Designing a minibinder against an anti-sigma factor antagonist

A leucine on a helix, with glycines as close neighbours, marked the middle of the site on this target, an anti-sigma factor antagonist from Eubacteriales. Serines, basic residues and a partly hydrophobic patch lay around it.

Target sequence: MNVTIEKCGDELIAALAGEIDHHNSKQIREAIDAELERGGYKLLTFDLESVSFMDSSGIGIVLGRYKVVSKRGGRLRIINANRRVERILRMAGIFSIAEYRQRRA

Starting binder, 77 residues: SLTWDDVFDILDQRGSQISPAELERLLRFVAENVRRASPEERAAVRVAARQLLIVAERFGDPFRRPVRRLAELADSQ

Folding the sequences together gives this model.
């Protein structure tokens, strides 16, 4: 399973897992969008602790959800990316549209 | 005709699976429109432009140089 959804007040947490690419991107999009359609979220958090790699399909997922959330006045956050994924996100410029926080164990 | 929403949707739905023909259309649109993006949209537009450049790297030289120059224009300070 490449996505787990958790709700905490007005925060929606999408915990992603594995290598995020075109093989699993549809499943991830559909799970997140189903919850976003319900409304009421001011923050969408991608928890990438279990993500080992991400390509442009993964970046597209993040950008697409940013568009949805920001139109509604919400924010995007990314947490727990490993060094490889963090570098990919930084090279893509994702941190200009998302808050980034390293969660400590 | 394309909009920024179309660019974001294609990146979202297709990602690494964008075809060369789609890529050419998207790159042309970005080249024509990137400098007109509002301050509020510029960050997301720059991410999209960078992603299209990354996708273009898979298809070789015809796409790389023109796209890289245009992405740099979108990032100008």
């Amino acid at each position: 399973m490449n996505v787990t959804i958790e709700k905490c007040g007005d925060e929606l947490i999408a915990a992603l897992a594995g290598e995020i690419d075109h093989h699993n991107s549809k499943q991830i999009r559909e799970a997140i969008d189903a919850e976003l359609e319900r409304g009421g979220y001011k923050l969408l958090t991608f928890d990438l602790e279990s993500v080992s790699f991400m390509d442009s399909s993964g970046i597209g997922i993040v950008l697409g959800r940013y568009k949805v959330v920001s139109k509604r006045g919400g924010r995007l956050r990314i947490i727990n990316a490993n060094r490889r994924v963090e570098r990919i996100l930084r090279m893509a410029g994702i941190f200009s549209i998302a808050e980034y926080r390293q969660r400590r164990a | 005709s394309l909009t920024w929403d179309d660019v974001f949707d294609i990146l979202d739905q297709r990602g690494s699976q964008i075809s060369p023909a789609e890529l050419e259309r998207l790159l042309r649109f970005v080249a024509e429109n990137v400098r007109r993006a509002s301050p509020e949209e510029r960050a997301a537009v720059r991410v999209a432009a960078r992603q299209l450049l990354i996708v273009a790297e898979r298809f070789g030289d015809p796409f790389r140089r023109p796209v890289r120059r245009l992405a740099e224009l979108a990032d100008s300070q």

All structures and outcomes here were computer predictions of binding, and none was measured. Each round altered the parent sequence, meaning the best design up to that point.

At the start, the binder's helix 1 laid F8 against target L63 and K67, while its D12 and Q13 reached target R29. Helix 3 set V47 against target L63, G93 and I94, and a binder loop approached target S57.

Round 1. With D9L, D12S and Q13K in place, the binder was predicted to underperform the parent sequence by far. No reliable pose emerged. Binder D9 had lacked a steady partner, but D12 had formed a salt bridge with target R65, and both D12 and Q13 had hydrogen-bonded to target R29. Removing acids and adding a lysine plausibly suited these arginines badly, though no single change could be blamed.

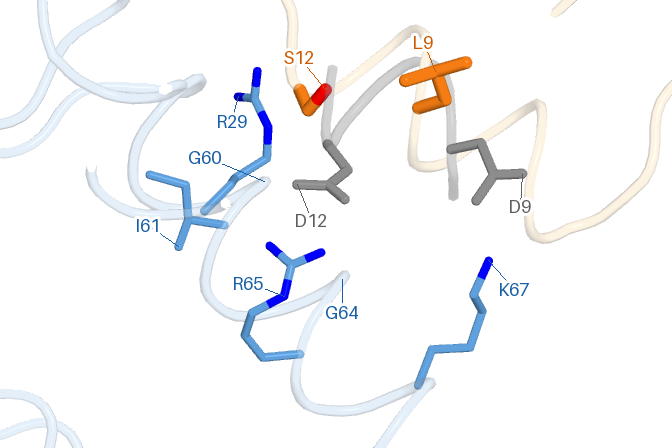
D12S and D9L laid onto the parent's pose near target R29, G64, R65 and K67, with old side chains gray, new ones orange and target residues blue. These views use one predicted model apiece and draw its polar contacts as dashes; some don't hold up in repeat predictions, and the text doesn't count them.

Round 2. The bottom line on A43Y, A44L and V55N was much poorer predicted binding. In helix 3, A43 had rested on target S96 and A44 on target Y66, while V55 had grazed target S56. The variant could not be placed with confidence. Larger side chains may have crowded the spaces the alanines filled, but the polar asparagine could also have contributed.

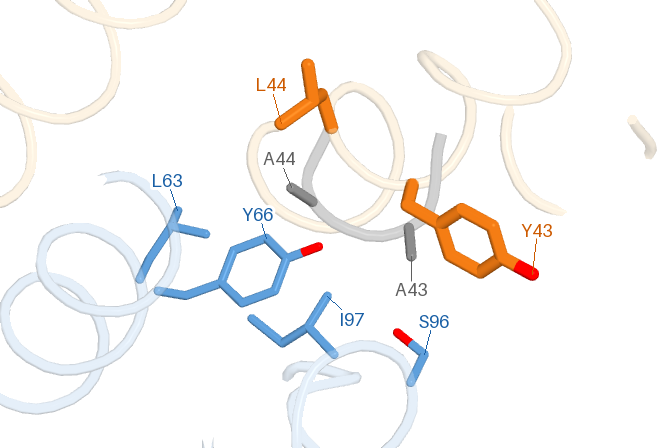
A43Y and A44L laid onto the parent's pose beside target L63, Y66, S96 and I97.

Round 3. When R50T was present, the binder's predicted hold on the target tightened. The arginine in helix 3 had packed against target A92, whereas threonine only brushed target M91 and A92. Neighbouring binder Q51 gained packing on target S56, so the shorter side chain perhaps let the helix settle differently. R50T was carried forward.

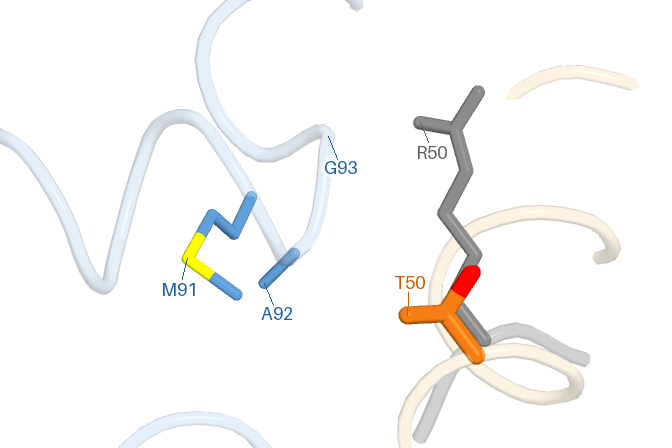
R50T beside target M91, A92 and G93.

Round 4. The modelled binding of the R14Y and G15A variant fell far below that of the parent sequence. Both loop residues had made only glancing contact, R14 with target S57 and G15 with target S56 and S57. No dependable pose was found, and such light contacts did not explain the loss. An altered loop shape was one possibility.

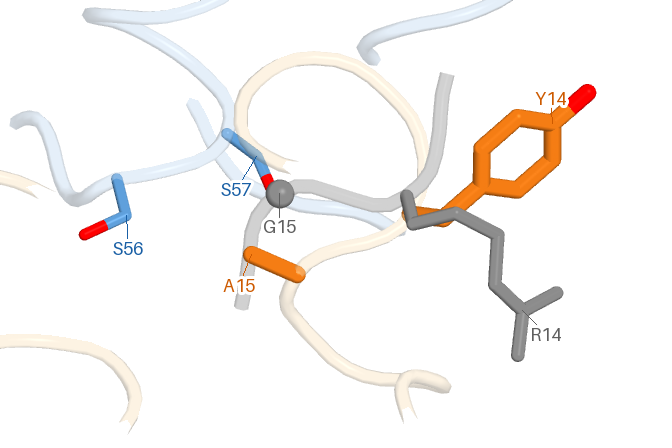
G15A and R14Y laid onto the parent's pose near target S56 and S57.

Round 5. With Q13E and T50R in place, the binder was predicted to underperform the parent sequence. Glutamate at 13 lost the glutamine's hydrogen bond and packing with target R29, despite its complementary charge. R50 returned to target A92, and binder Q51 lost its packing on target S56. A new salt bridge from binder D9 to target K67 did not compensate. Since T50R undid an earlier gain, the cost of Q13E itself was unclear.

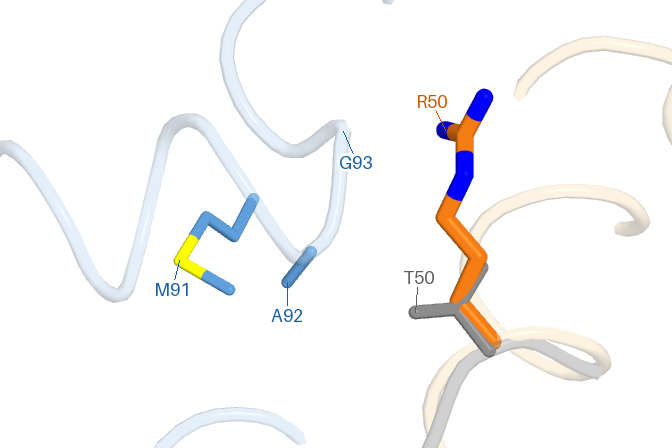
T50R near target M91, A92 and G93.

Round 6. For G15A alone, the verdict was poorer predicted binding. Alanine still grazed target S56, but adjacent binder S16 lost its hydrogen bonds to target D55 and S57 and packed on target H22 instead. The added methyl group seemed to rearrange the loop with little in return. The loss was smaller than in round 4, suggesting that R14Y had added to the damage there.

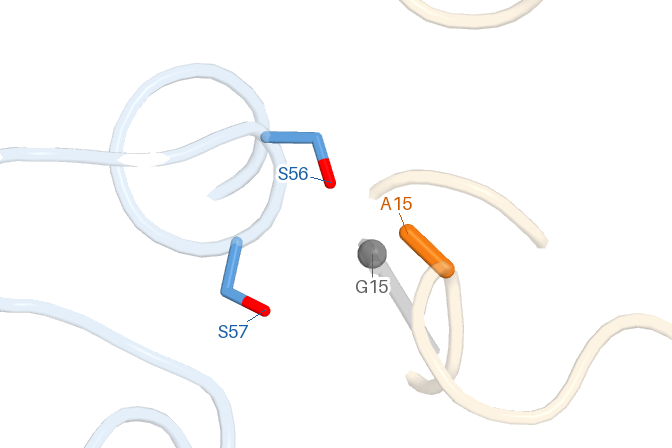
G15A beside target S56 and S57.

Round 7. Once R14T was present, the binder's computed hold loosened sharply. No credible pose remained, although the arginine had scarcely reached target S57. Direct contacts could not account for this. R14 may have supported the binder's own loop in a way that a short, branched threonine could not.

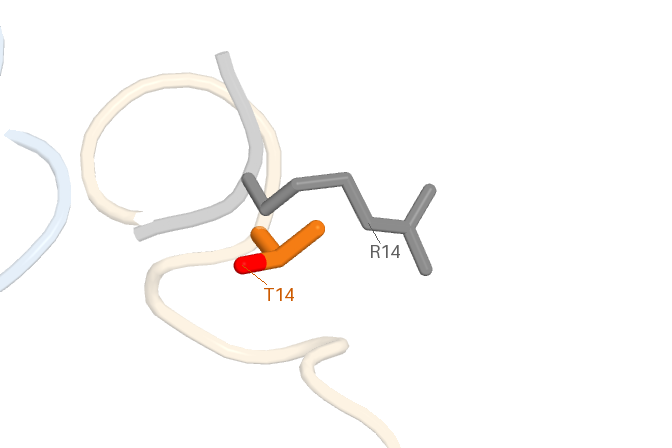
R14T laid onto the parent's pose, with no target residue close enough to be drawn.

Round 8. The A44I and V47Y variant's predicted binding was far weaker than that of the parent sequence. A44 had lain against target Y66, and V47 against target L63, G93 and I94. The variant had no trustworthy pose. Both changes added bulk where helix 3 already met the target, so overcrowding was a reasonable inference, as in round 2.

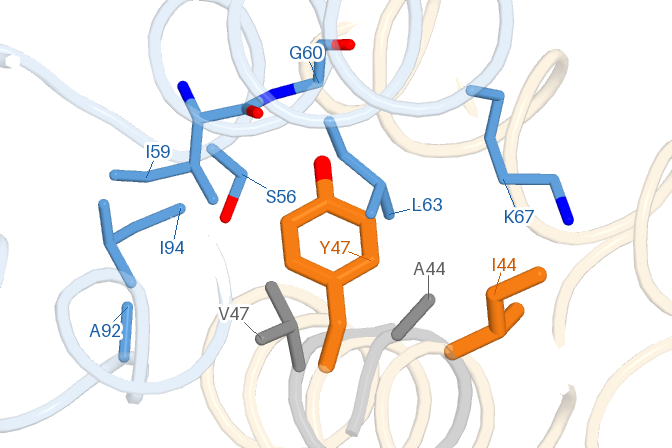
V47Y and A44I laid onto the parent's pose near target I59, L63, K67 and I94.

Round 9. With L11R, R14K and I54V in place, the binder was expected to fall well short of the parent sequence. Its placement became uncertain. L11 in helix 1 had lightly touched target S56, G60 and L63, an uncharged surface offering arginine no acidic partner. I54 had grazed target S56. R14 was also replaced again, so lysine's positive charge had not preserved the predicted binding in this combination.

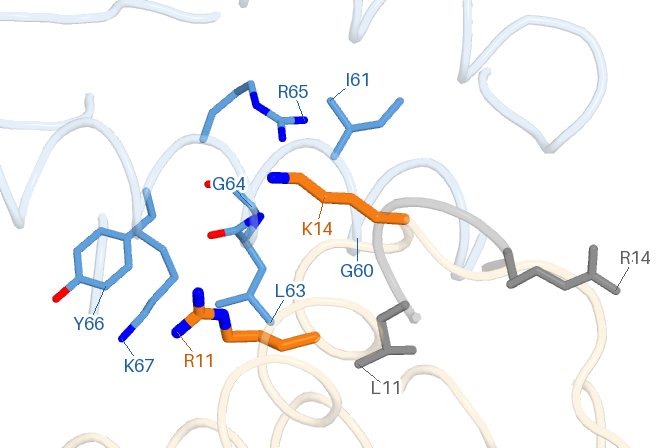
L11R and R14K laid onto the parent's pose near target G60, L63, G64 and K67.

Round 10. The bottom line on R36S, A37P and E41D was essentially unaffected predicted binding. Positions 36, in helix 2, and 37, in the following loop, had no lasting target contact before or after. In helix 3, D41 gained a salt bridge to target K67 that E41 had lacked. An exposed charge pair competes with water, which might explain the lack of benefit. The parent sequence stayed.

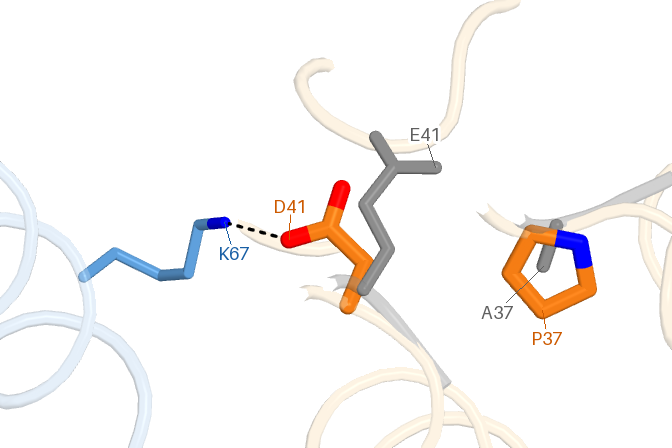
E41D and A37P, with target K67.

Round 11. When A43P and V55I were present, the binder's modelled hold tightened. Proline kept alanine's packing on target S96, and its position near the start of helix 3 was one where helices often tolerate it. The longer isoleucine turned a marginal contact with target S56 into packing, and binder D12 regained contact with target G64. Both changes were kept, their separate contributions unknown.

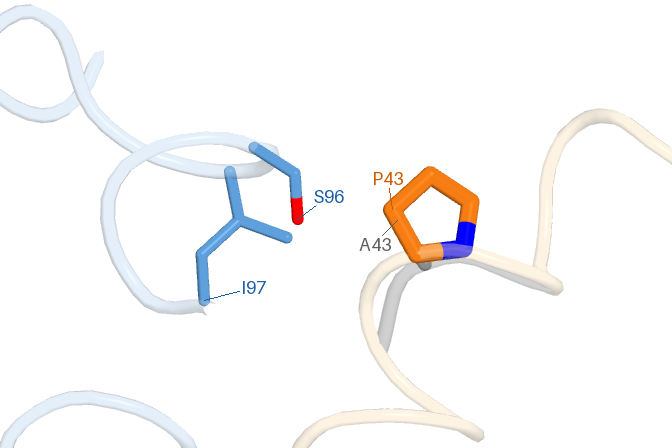
A43P beside target S96 and I97.

Round 12. The D5S and A48G variant was predicted to bind less well than the parent sequence. D5 in helix 1 had formed salt bridges with target K67 and K71, whereas serine offered only a hydrogen bond to K67. Position 48 skimmed target L63 either way, but glycine tends to destabilize helices. Lost charge pairing or a looser helix 3 could have been responsible.

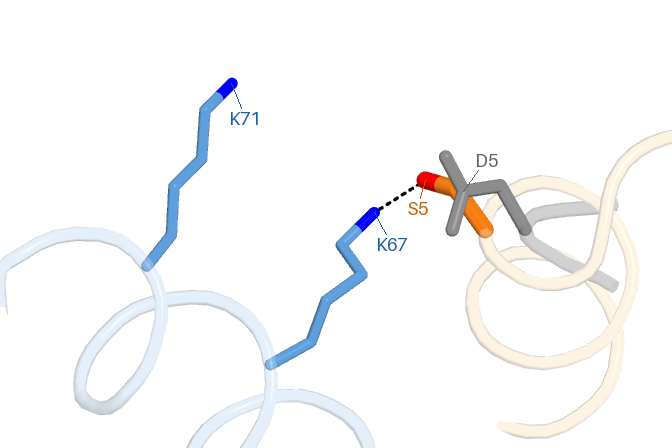
D5S near target K67 and K71.

Round 13. With T50R, Q51L and L73V in place, the binder was predicted to outperform the parent sequence. R50 kept the packing on target A92 and now hydrogen-bonded to the backbone of target M91. L51 gave up glutamine's hydrogen bond to target S56 but still packed on S56 and I59, a good chemical match for the latter. Position 73, in helix 4, stayed clear of the target. Binder I54 gained packing on target M91 and A92, and binder S16 a backbone hydrogen bond to target S56, while binder P43 left target S96. All three changes were kept. Given round 3, the value of arginine at 50 apparently depended on its neighbours.

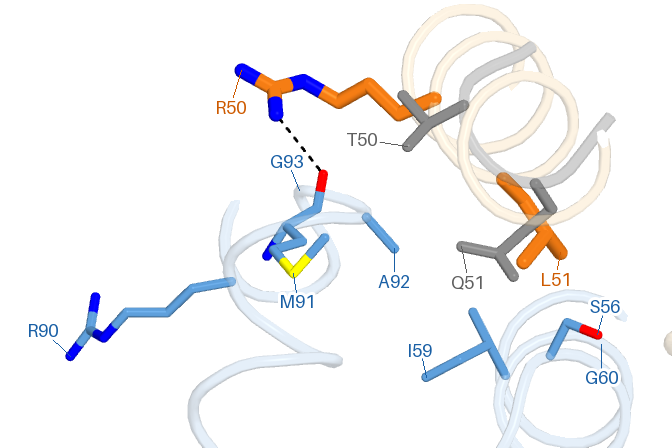
Q51L and T50R near target S56, I59, M91 and A92.

Round 14. For G15Y, V47M and I55Q, the verdict was much poorer predicted binding. No pose could be assigned confidently. V47 had nestled against target L63, I94 and I97, where a longer methionine may not have fitted. Glutamine also replaced the nonpolar side chain on target S56, and tyrosine put a large ring in the loop by S56 and S57. Any of these might have disrupted the fit.

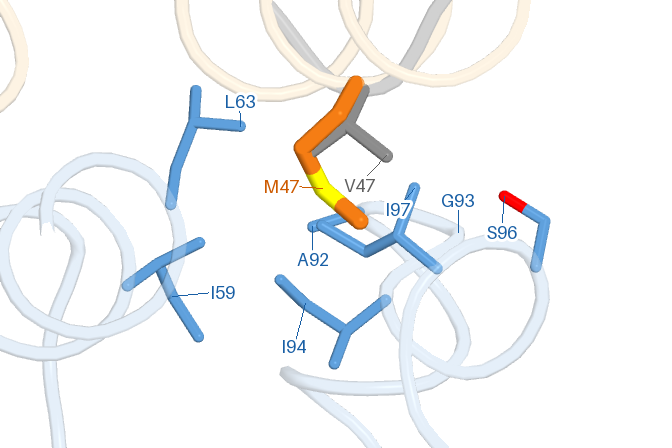
V47M laid onto the parent's pose among target L63, I94 and I97.

Round 15. Once G15P, E24R and R65E were present, the binder's predicted hold tightened. Proline packed on target S56, which glycine had only brushed. Binder positions 24 and 65, in helices 2 and 4, made no steady target contact in either form. Binder S16 lost backbone hydrogen bonds to target S56 and S57, and binder Q13 lost packing on target R29. Unlike alanine, proline perhaps repaid the loop's lost bonds with closer packing and rigidity, although the distant changes could also have helped. All three were carried forward.

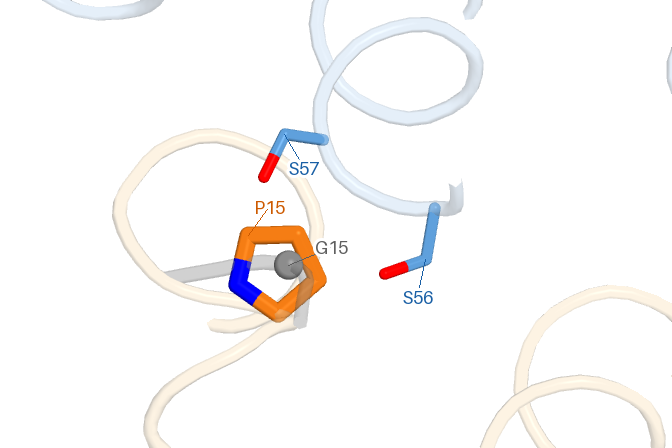
G15P beside target S56 and S57.

Round 16. The R50Q variant's computed binding roughly paralleled that of the parent sequence. Arginine had hydrogen-bonded to the backbone of target R90 and M91 and packed on A92 and G93. Glutamine retained only the A92 packing, so the other contacts apparently added little overall. R50 was retained.

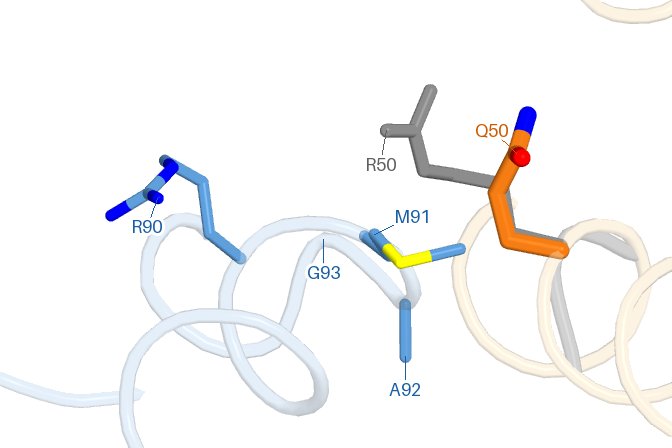
R50Q near target R90, M91, A92 and G93.

Round 17. With L51M in place, the binder was predicted to about match the parent sequence. Leucine had packed on target S56 and I59, and methionine packed on I59 and G60. Either nonpolar side chain seemed able to cover this patch, and L51 stayed.

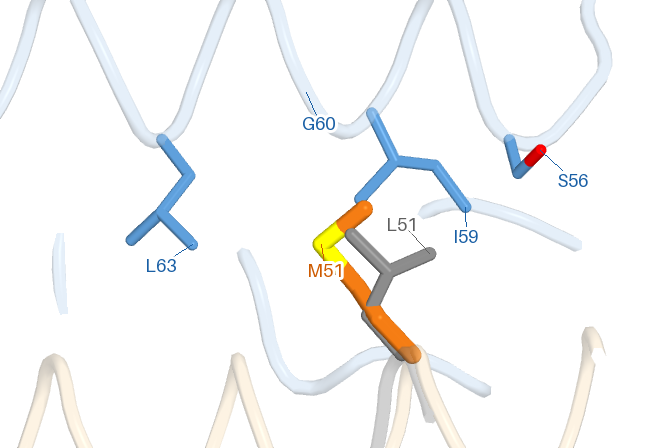
L51M beside target S56, I59, G60 and L63.

Round 18. The bottom line on R68E was little difference in predicted binding. Neither residue at this helix 4 position made steady contact with the target, consistent with the charge reversal being tolerated. It was not adopted.

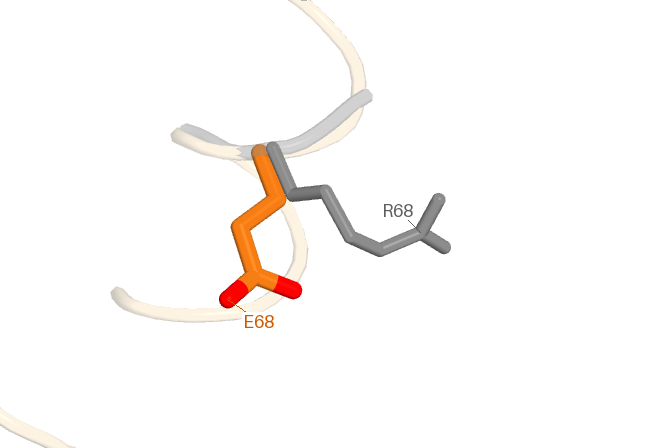
R68E, with no target residue near enough to be drawn.

The best design came from round 15. It was predicted to bind far better than the start, with a confidently modelled interface, and carried G15P, E24R, A43P, Q51L, V55I, R65E and L73V.

Final sequence: SLTWDDVFDILDQRPSQISPAELRRLLRFVAENVRRASPEERPAVRVAARLLLIIAERFGDPFREPVRRLAEVADSQ

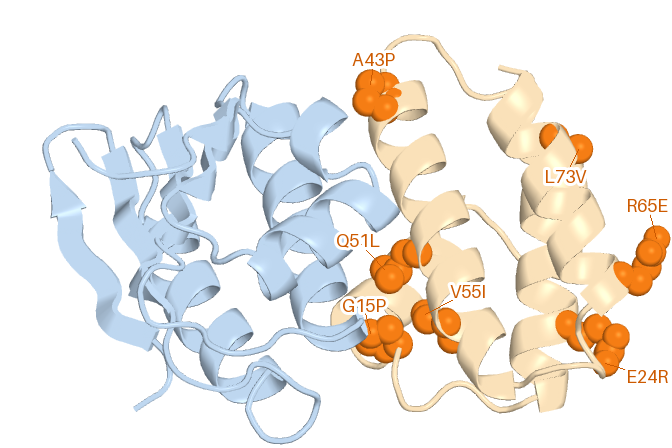
The final complex, with the target pale blue, the binder pale orange and side chains that differ from the start shown as orange spheres.

For this target, the predictions favored a close-fitting nonpolar centre. Binder F8 and V47 covered target L63, with V47 also reaching I94 and I97, and small A44 lay against target Y66 and K67. Leucine or methionine at binder position 51 covered target I59, I54 met target M91 and A92, and P15 and I55 packed on target S56. At the basic edge, the favored designs kept acidic D12 for target R65 and R29, neutral Q13 for R29, and D5, although its salt bridges were not among the final contacts. Position 50 accepted arginine or glutamine beside target A92.

The predictions argued against replacing binder R14 or putting alanine at 15. From combined changes only, they also discouraged extra bulk at 44 and 47, positive charge at 11 or 13, and polar residues at 55. Additional salt bridges to target K67 brought no evident predicted gain.